Minibinder mutations against a Microbulbifer HIT domain protein

The binder covers a largely hydrophobic surface on the HIT domain-containing protein of Microbulbifer sp. THAF38. Helices contribute phenylalanines and a few basic residues, while nearby strands and a loop offer tryptophans and exposed backbone.

Target sequence: MLLQNKGKRLVSPLSNLSSKQSDCPCGYCFNSSEEKSLFTVFKNDYAIAMVPERPRIPGNVVIIPYIYHTDFTSLSKKEFHGLFLCVREATLAVERVYDPDGTNVWCDWGDITGRSYQHLVWEIVPRNDRKEGRKYRYKDIHLCPKWTQAQRAEEATRLREALHHSS

Starting binder sequence: HMTPKEEAERKLKEFEKLVDEIRKNPGSMSPEELNKELNKLFNILLDVPVDDFGEDEFDELFDEFYDAFQRIFRR

The predicted pose of the binder on its target:
Amino acid sequence: MLLQNKGKRLVSPLSNLSSKQSDCPCGYCFNSSEEKSLFTVFKNDYAIAMVPERPRIPGNVVIIPYIYHTDFTSLSKKEFHGLFLCVREATLAVERVYDPDGTNVWCDWGDITGRSYQHLVWEIVPRNDRKEGRKYRYKDIHLCPKWTQAQRAEEATRLREALHHSS
Amino acid sequence: HMTPKEEAERKLKEFEKLVDEIRKNPGSMSPEELNKELNKLFNILLDVPVDDFGEDEFDELFDEFYDAFQRIFRR
């Protein structure tokens, strides 16, 4: 039997965003379009990179395809390309602002990962050398403090401006 | 000595090799192991030098990455 790990396409959460997604820590699902632009680091035709409501650490950025997907196998080629370029641009912004020793970039794939978001999300976390030295395991994002709108907007502005430097 | 295109082709071969490894032993990976391997694939992709590519070259290259990745789950 071939390995088949098809993404589950349950009833779309978009039809229920008003009630159950209000606590989504990504900051995309329930914010108005004006608020989303305040927190946007970079976007293209297929995906948006933004400062989440509950950053794991300063410099934590999330990247979300516009079309709701629960796993990677449902992405079209163009979505795959655009999403990846969006992740790359966001990573560049974080590295320019935070000058980290290294950067984690990951996506929790499928329901079996215990993922923090029900939809497909890439996360970026800058890592700095500290006494811990070893792999640092970030706490559940629901345990991370919620940032104010002002904090998120200032962070997004710093990251966005890092991408607008002239060559 | 590598040009960006040669480095990108090397990354594609690395990516395809990892896809083949994942497909070889599908029932032996825990969910956490599978997710870790998938993120290795993404990090290979993030290291591809794309800034010097024309639009057509980028599309051709990333179509190959996309097709390889989809084989893990679809065929």

The 75-residue minibinder meets this surface through helices 2 and 3 and the loop between them. All structures and outcomes here are computed predictions, not laboratory measurements. Each candidate mutates the parent sequence, meaning the best binder so far. Residues belong to the binder unless marked as the target's.

The first candidate has glutamine in place of Phe42 and tyrosine in place of Leu46, both in helix 2. Phe42 touches target Phe72 and Trp122, and Leu46 touches target Phe84, Arg88 and Val105. Bearing these mutations, the binder is predicted to bind far less strongly. No reliable placement emerges, possibly because both mutations push polar groups into a hydrophobic patch.

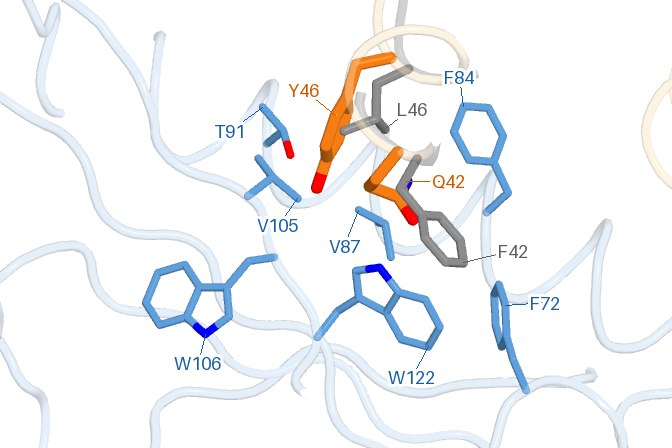
Gln42 and Tyr46 overlaid on the parent pose near target Phe72, Phe84 and Trp122, with old side chains gray, new ones orange and target residues blue. Dashes in these pictures mark polar contacts in a single prediction; the discussion ignores those that don't recur across predictions.

The next has aspartate in place of Phe69 and alanine in place of Arg74. Phe69, in helix 3, rests on target Phe72, while loop residue Arg74 only grazes target Gln4 and Thr73. According to the prediction, this variant binds far worse than the parent. Its position is uncertain, but burying a charge against an aromatic ring is probably costly.

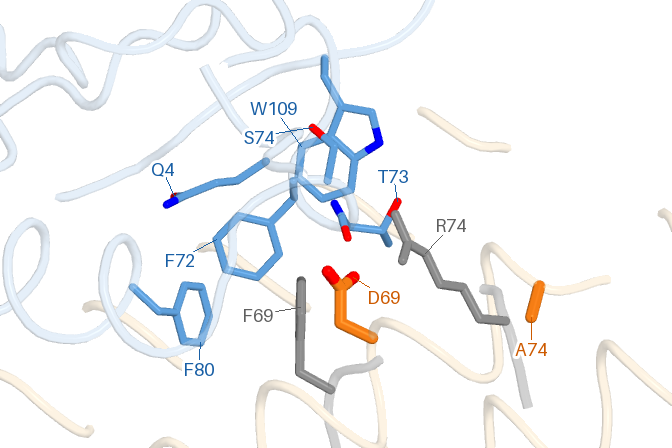
Asp69 and Ala74 with target Gln4, Phe72 and Thr73.

Another combines tryptophan in place of Pro26, phenylalanine in place of Asn39 and serine in place of Phe58. Loop residue Pro26 has no lasting target contact. Asn39, in helix 2, touches target Trp106 and hydrogen-bonds to the target's Cys107 backbone, and Phe58, in helix 3, meets target Leu85. This mutant is expected to bind much less avidly. It has no dependable pose, and losing either the hydrogen bond or the hydrophobic contact could be responsible.

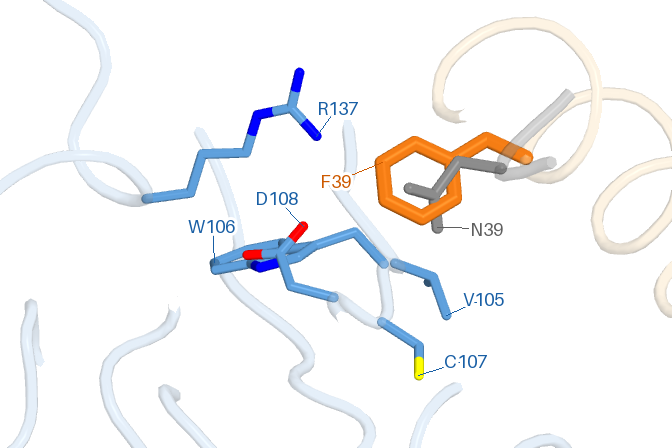
Phenylalanine in place of Asn39, with target Trp106 and Cys107.

Next come leucine in place of Lys11, a helix 1 residue off the interface, and leucine in place of Phe69, which touches target Phe72. The modelled complex binds more tightly than the parent's, and both mutations are kept. Leu69 reaches target Phe72 and Phe80, Phe65 gains target Phe80, and Asp59 hydrogen-bonds to target His81. Leucine may fit better between the rings, though Leu11, still off the interface, could help by stabilizing its helix.

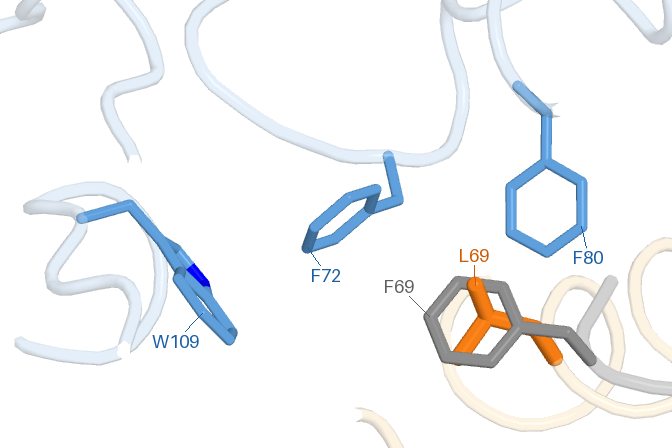
Leucine in place of Phe69, with target Phe72 and Phe80.

The following candidate has tryptophan in place of Leu46, now against target Arg88 and Val105, and glutamine in place of Phe65, a helix 3 neighbor of target Phe80. The computed verdict is greatly reduced binding. No trustworthy pose results. Tryptophan may be too bulky here, and glutamine gives up an aromatic contact.

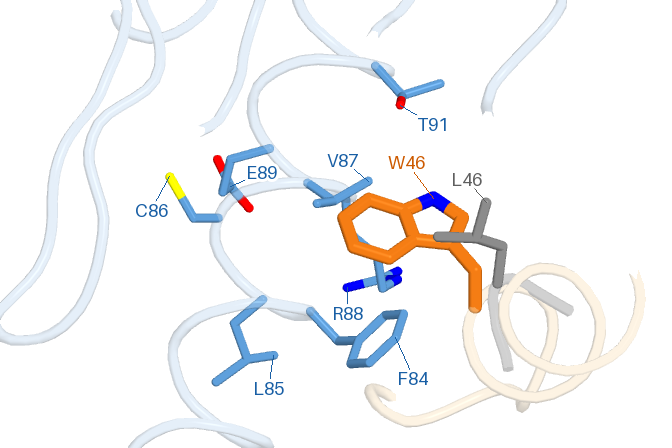
Tryptophan in place of Leu46, overlaid on the parent pose near target Phe84, Val87 and Arg88.

Leucine in place of Phe42 is paired with valine in place of Asp67. Phe42 lies among target Phe72, Phe84, Trp109 and Trp122, and Asp67, in helix 3, forms a salt bridge with target Lys77. Under these mutations, the interface is predicted to become much weaker. Leu42 reaches only target Val105 and Trp122, and Val67 makes no lasting contact. Reduced aromatic packing and the lost charge pair may both matter.

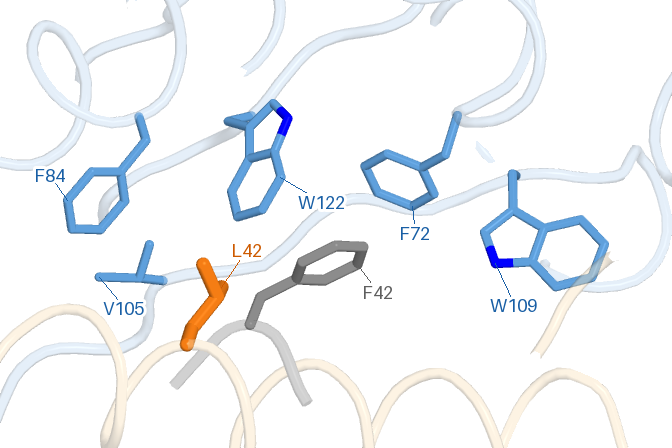
Leucine in place of Phe42, with target Phe72, Val105 and Trp122.

In helix 2, the next candidate has phenylalanine in place of Leu38, which touches target Trp109, and methionine in place of Leu45, which touches target Phe80 and Phe84. With this pair, the binder is predicted to bind more strongly, and both are carried forward. The binder shifts, with Phe38 meeting target Phe72, Phe80, Trp109 and Trp122, and Met45 resting on target Phe84. The ring plausibly fills this aromatic cluster better, although its effect cannot be separated from methionine's.

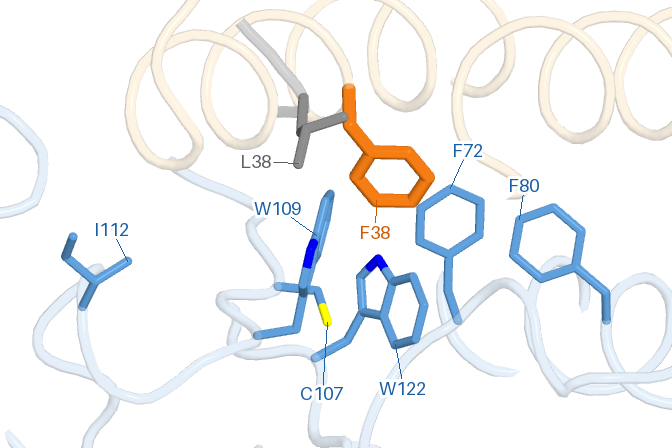
Phenylalanine in place of Leu38, with target Phe72, Phe80, Trp109 and Trp122.

Then come isoleucine in place of Val50, a loop residue against target Arg88, and phenylalanine in place of Tyr66. From helix 3, Tyr66 hydrogen-bonds to the target's Leu75 backbone and touches target Ser76, Lys77 and Phe80. The prediction has this variant binding about as well as the parent, which stays. Ile50 keeps the arginine contact, while Phe66 loses the hydrogen bond but adds target Phe72, perhaps an even trade.

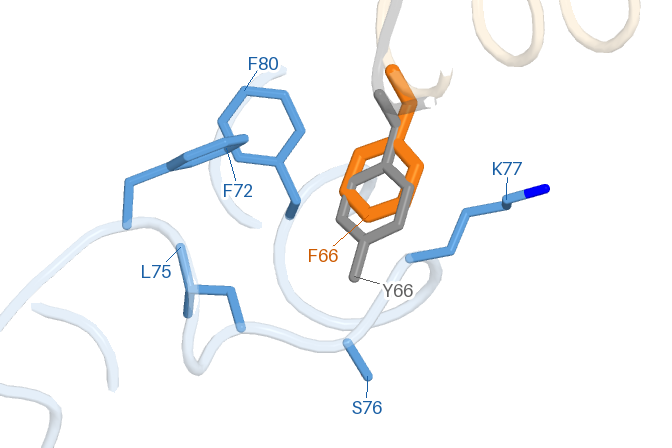
Phenylalanine in place of Tyr66, with target Phe72, Leu75 and Lys77.

Isoleucine in place of Val50, beside target Arg88, returns with asparagine in place of Asp59 and methionine in place of Gln70, both in helix 3. Asp59 now only brushes target His81, as Gln70 does target Phe72, Thr73 and Leu75. This mutant is expected to bind more avidly and becomes the parent sequence. Ile50 stays on the arginine, Asn59 hydrogen-bonds to target His81, and Met70 lies against target Phe72. Firming up two marginal contacts probably helps, though no mutation is tested alone.

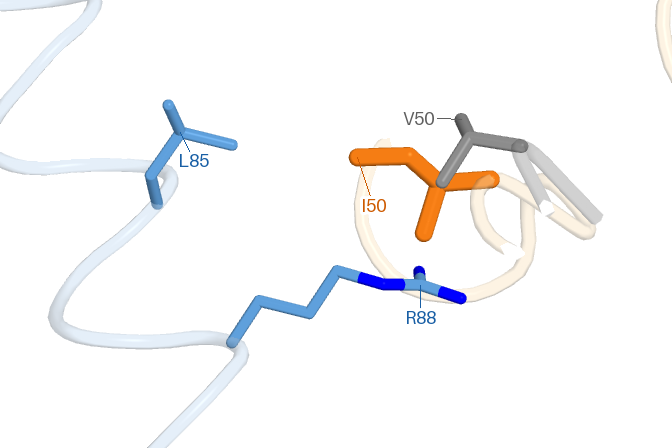
Isoleucine in place of Val50, with target Leu85 and Arg88.

Another candidate has arginine in place of Asn35 and asparagine in place of Met45. Asn35, in helix 2, hydrogen-bonds to the target's Cys107 backbone and touches target Trp109 and Thr113, while Met45 covers target Phe80 and Phe84. The modelled complex holds together far less tightly than the parent's. Its geometry is unresolved, but asparagine seems poorly suited to those rings, and arginine may be too long for the original hydrogen bond.

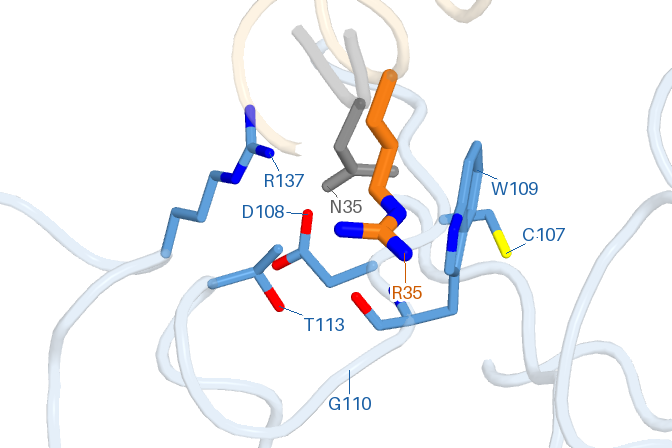
Arginine in place of Asn35, overlaid on the parent pose near target Cys107, Trp109 and Thr113.

Arginine in place of Lys40, off the interface in helix 2, accompanies phenylalanine in place of Tyr66, now against target Lys77 and Phe80. The predicted verdict is reduced binding. Arg40 stays off the interface and Phe66 keeps both contacts, though Phe42 loses target Val105. The contacts offer no clear explanation, especially as Phe66 was tolerated earlier.

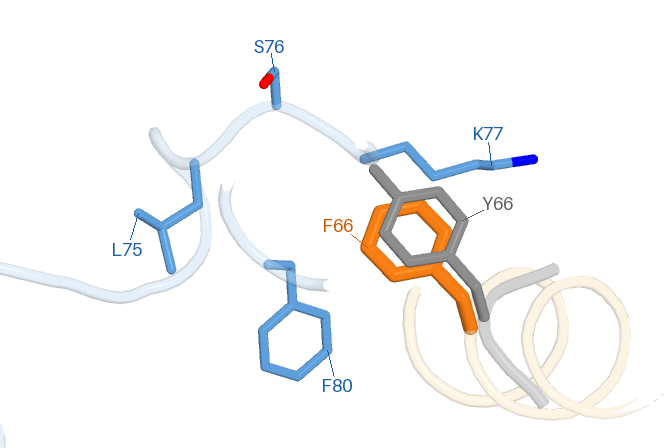
Phenylalanine in place of Tyr66, with target Lys77 and Phe80.

The next candidate has arginine in place of Lys36, a helix 2 residue without lasting target contact, and proline in place of Leu46, which touches target Phe84, Val87, Arg88 and Val105. Under these changes, the interface is expected to weaken sharply. Arg36 finds no partner, and Pro46 touches only target Arg88 and Thr91. Proline probably leaves the hydrophobic patch underfilled and may distort the helix.

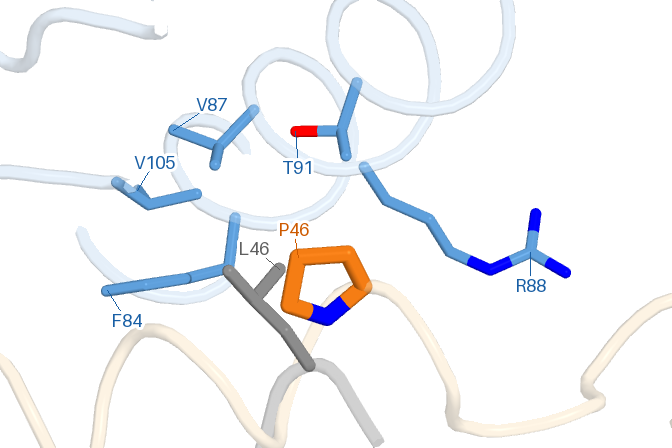
Proline in place of Leu46, with target Phe84, Arg88 and Thr91.

Valine in place of Phe38 comes with tyrosine in place of Asn43, also in helix 2. Phe38 contacts target Phe72, Trp109 and Trp122, and Asn43 hydrogen-bonds to the target's Val105 backbone. Bearing both, the binder is predicted to bind less strongly. Tyr43 keeps that bond, but the pose moves and Val38 misses target Trp122, suggesting that valine is too small.

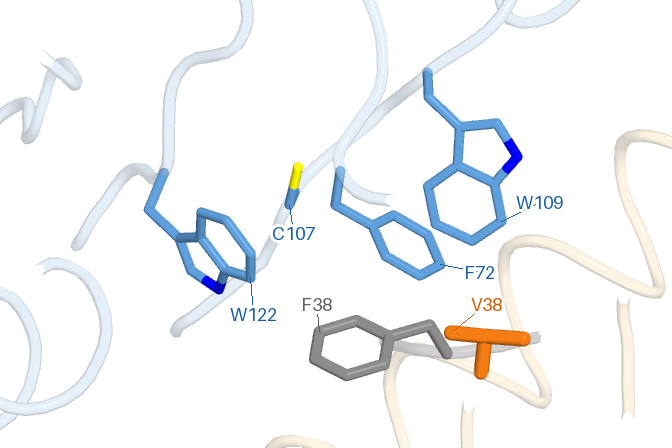
Valine in place of Phe38, with target Phe72, Trp109 and Trp122.

Another has aspartate in place of Glu32, which skims target Ile112 and Thr113 from helix 2, and isoleucine in place of Val48, a loop residue that grazes target Arg88. According to the prediction, it binds much like the parent, which is retained. Asp32 stays marginal and Ile48 has no lasting contact, as might be expected of conservative changes at the rim.

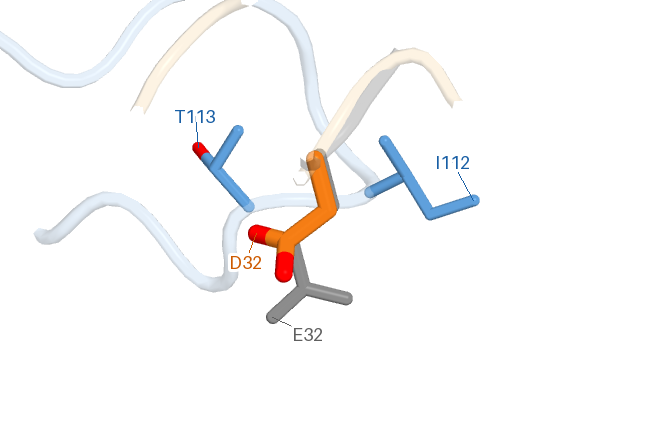
Aspartate in place of Glu32, with target Ile112 and Thr113.

Arginine in place of Asn35 is now paired with glutamate in place of Val48. Asn35 bonds to the target's Cys107 backbone, and Val48 lightly touches target Arg88. This mutant is expected to bind less avidly than the parent. Arg35 bonds to the target's Trp109 backbone instead, Glu48 finds no steady partner, and Asp63 loses its salt bridge with target Lys77. The longer arginine may unsettle the fit, though glutamate could contribute.

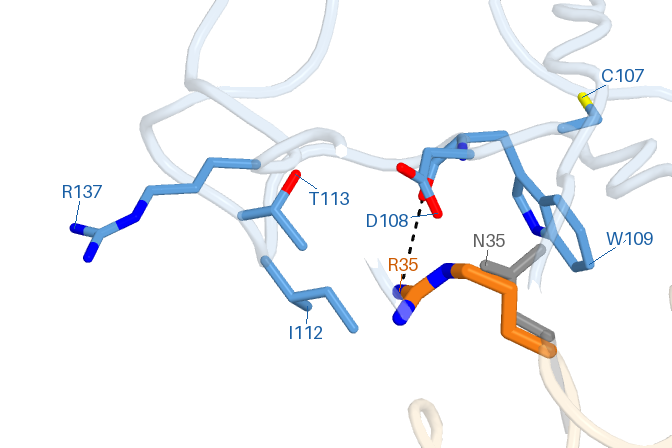
Arginine in place of Asn35, with target Cys107, Trp109 and Thr113.

The best design overall carries Leu11, Phe38, Met45, Ile50, Asn59, Leu69 and Met70. It has a confidently modelled interface and is predicted to bind far better than the starting binder.

Final binder sequence: HMTPKEEAERLLKEFEKLVDEIRKNPGSMSPEELNKEFNKLFNIMLDVPIDDFGEDEFNELFDEFYDALMRIFRR

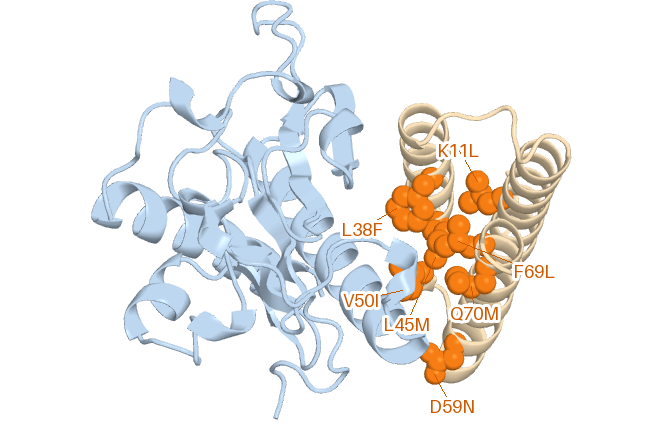
The final complex, with the target pale blue, the binder pale orange and mutated side chains as orange spheres.

The predictions favor a hydrophobic core on helix 2. Phenylalanines at 38 and 42 engage the aromatic cluster around target Trp122, while methionine at 45 and leucine at 46 cover the area around target Phe84. Alongside them, asparagines at 35, 39 and 43 hydrogen-bond to the target backbone at Cys107 and Val105.

On helix 3, the favored design has aromatic residues at 58, 62, 66 and 73, flexible nonpolar ones at 69 and 70 against target Phe72, a hydrogen-bonding partner for target His81 at 59, and an acid for target Lys77 at 63. Because mutations came in groups, the warnings for individual positions are inferences. The predictions argue against polar residues in the hydrophobic contacts, smaller side chains at 38 or 42, aromatics or proline at 46, and arginine at 35.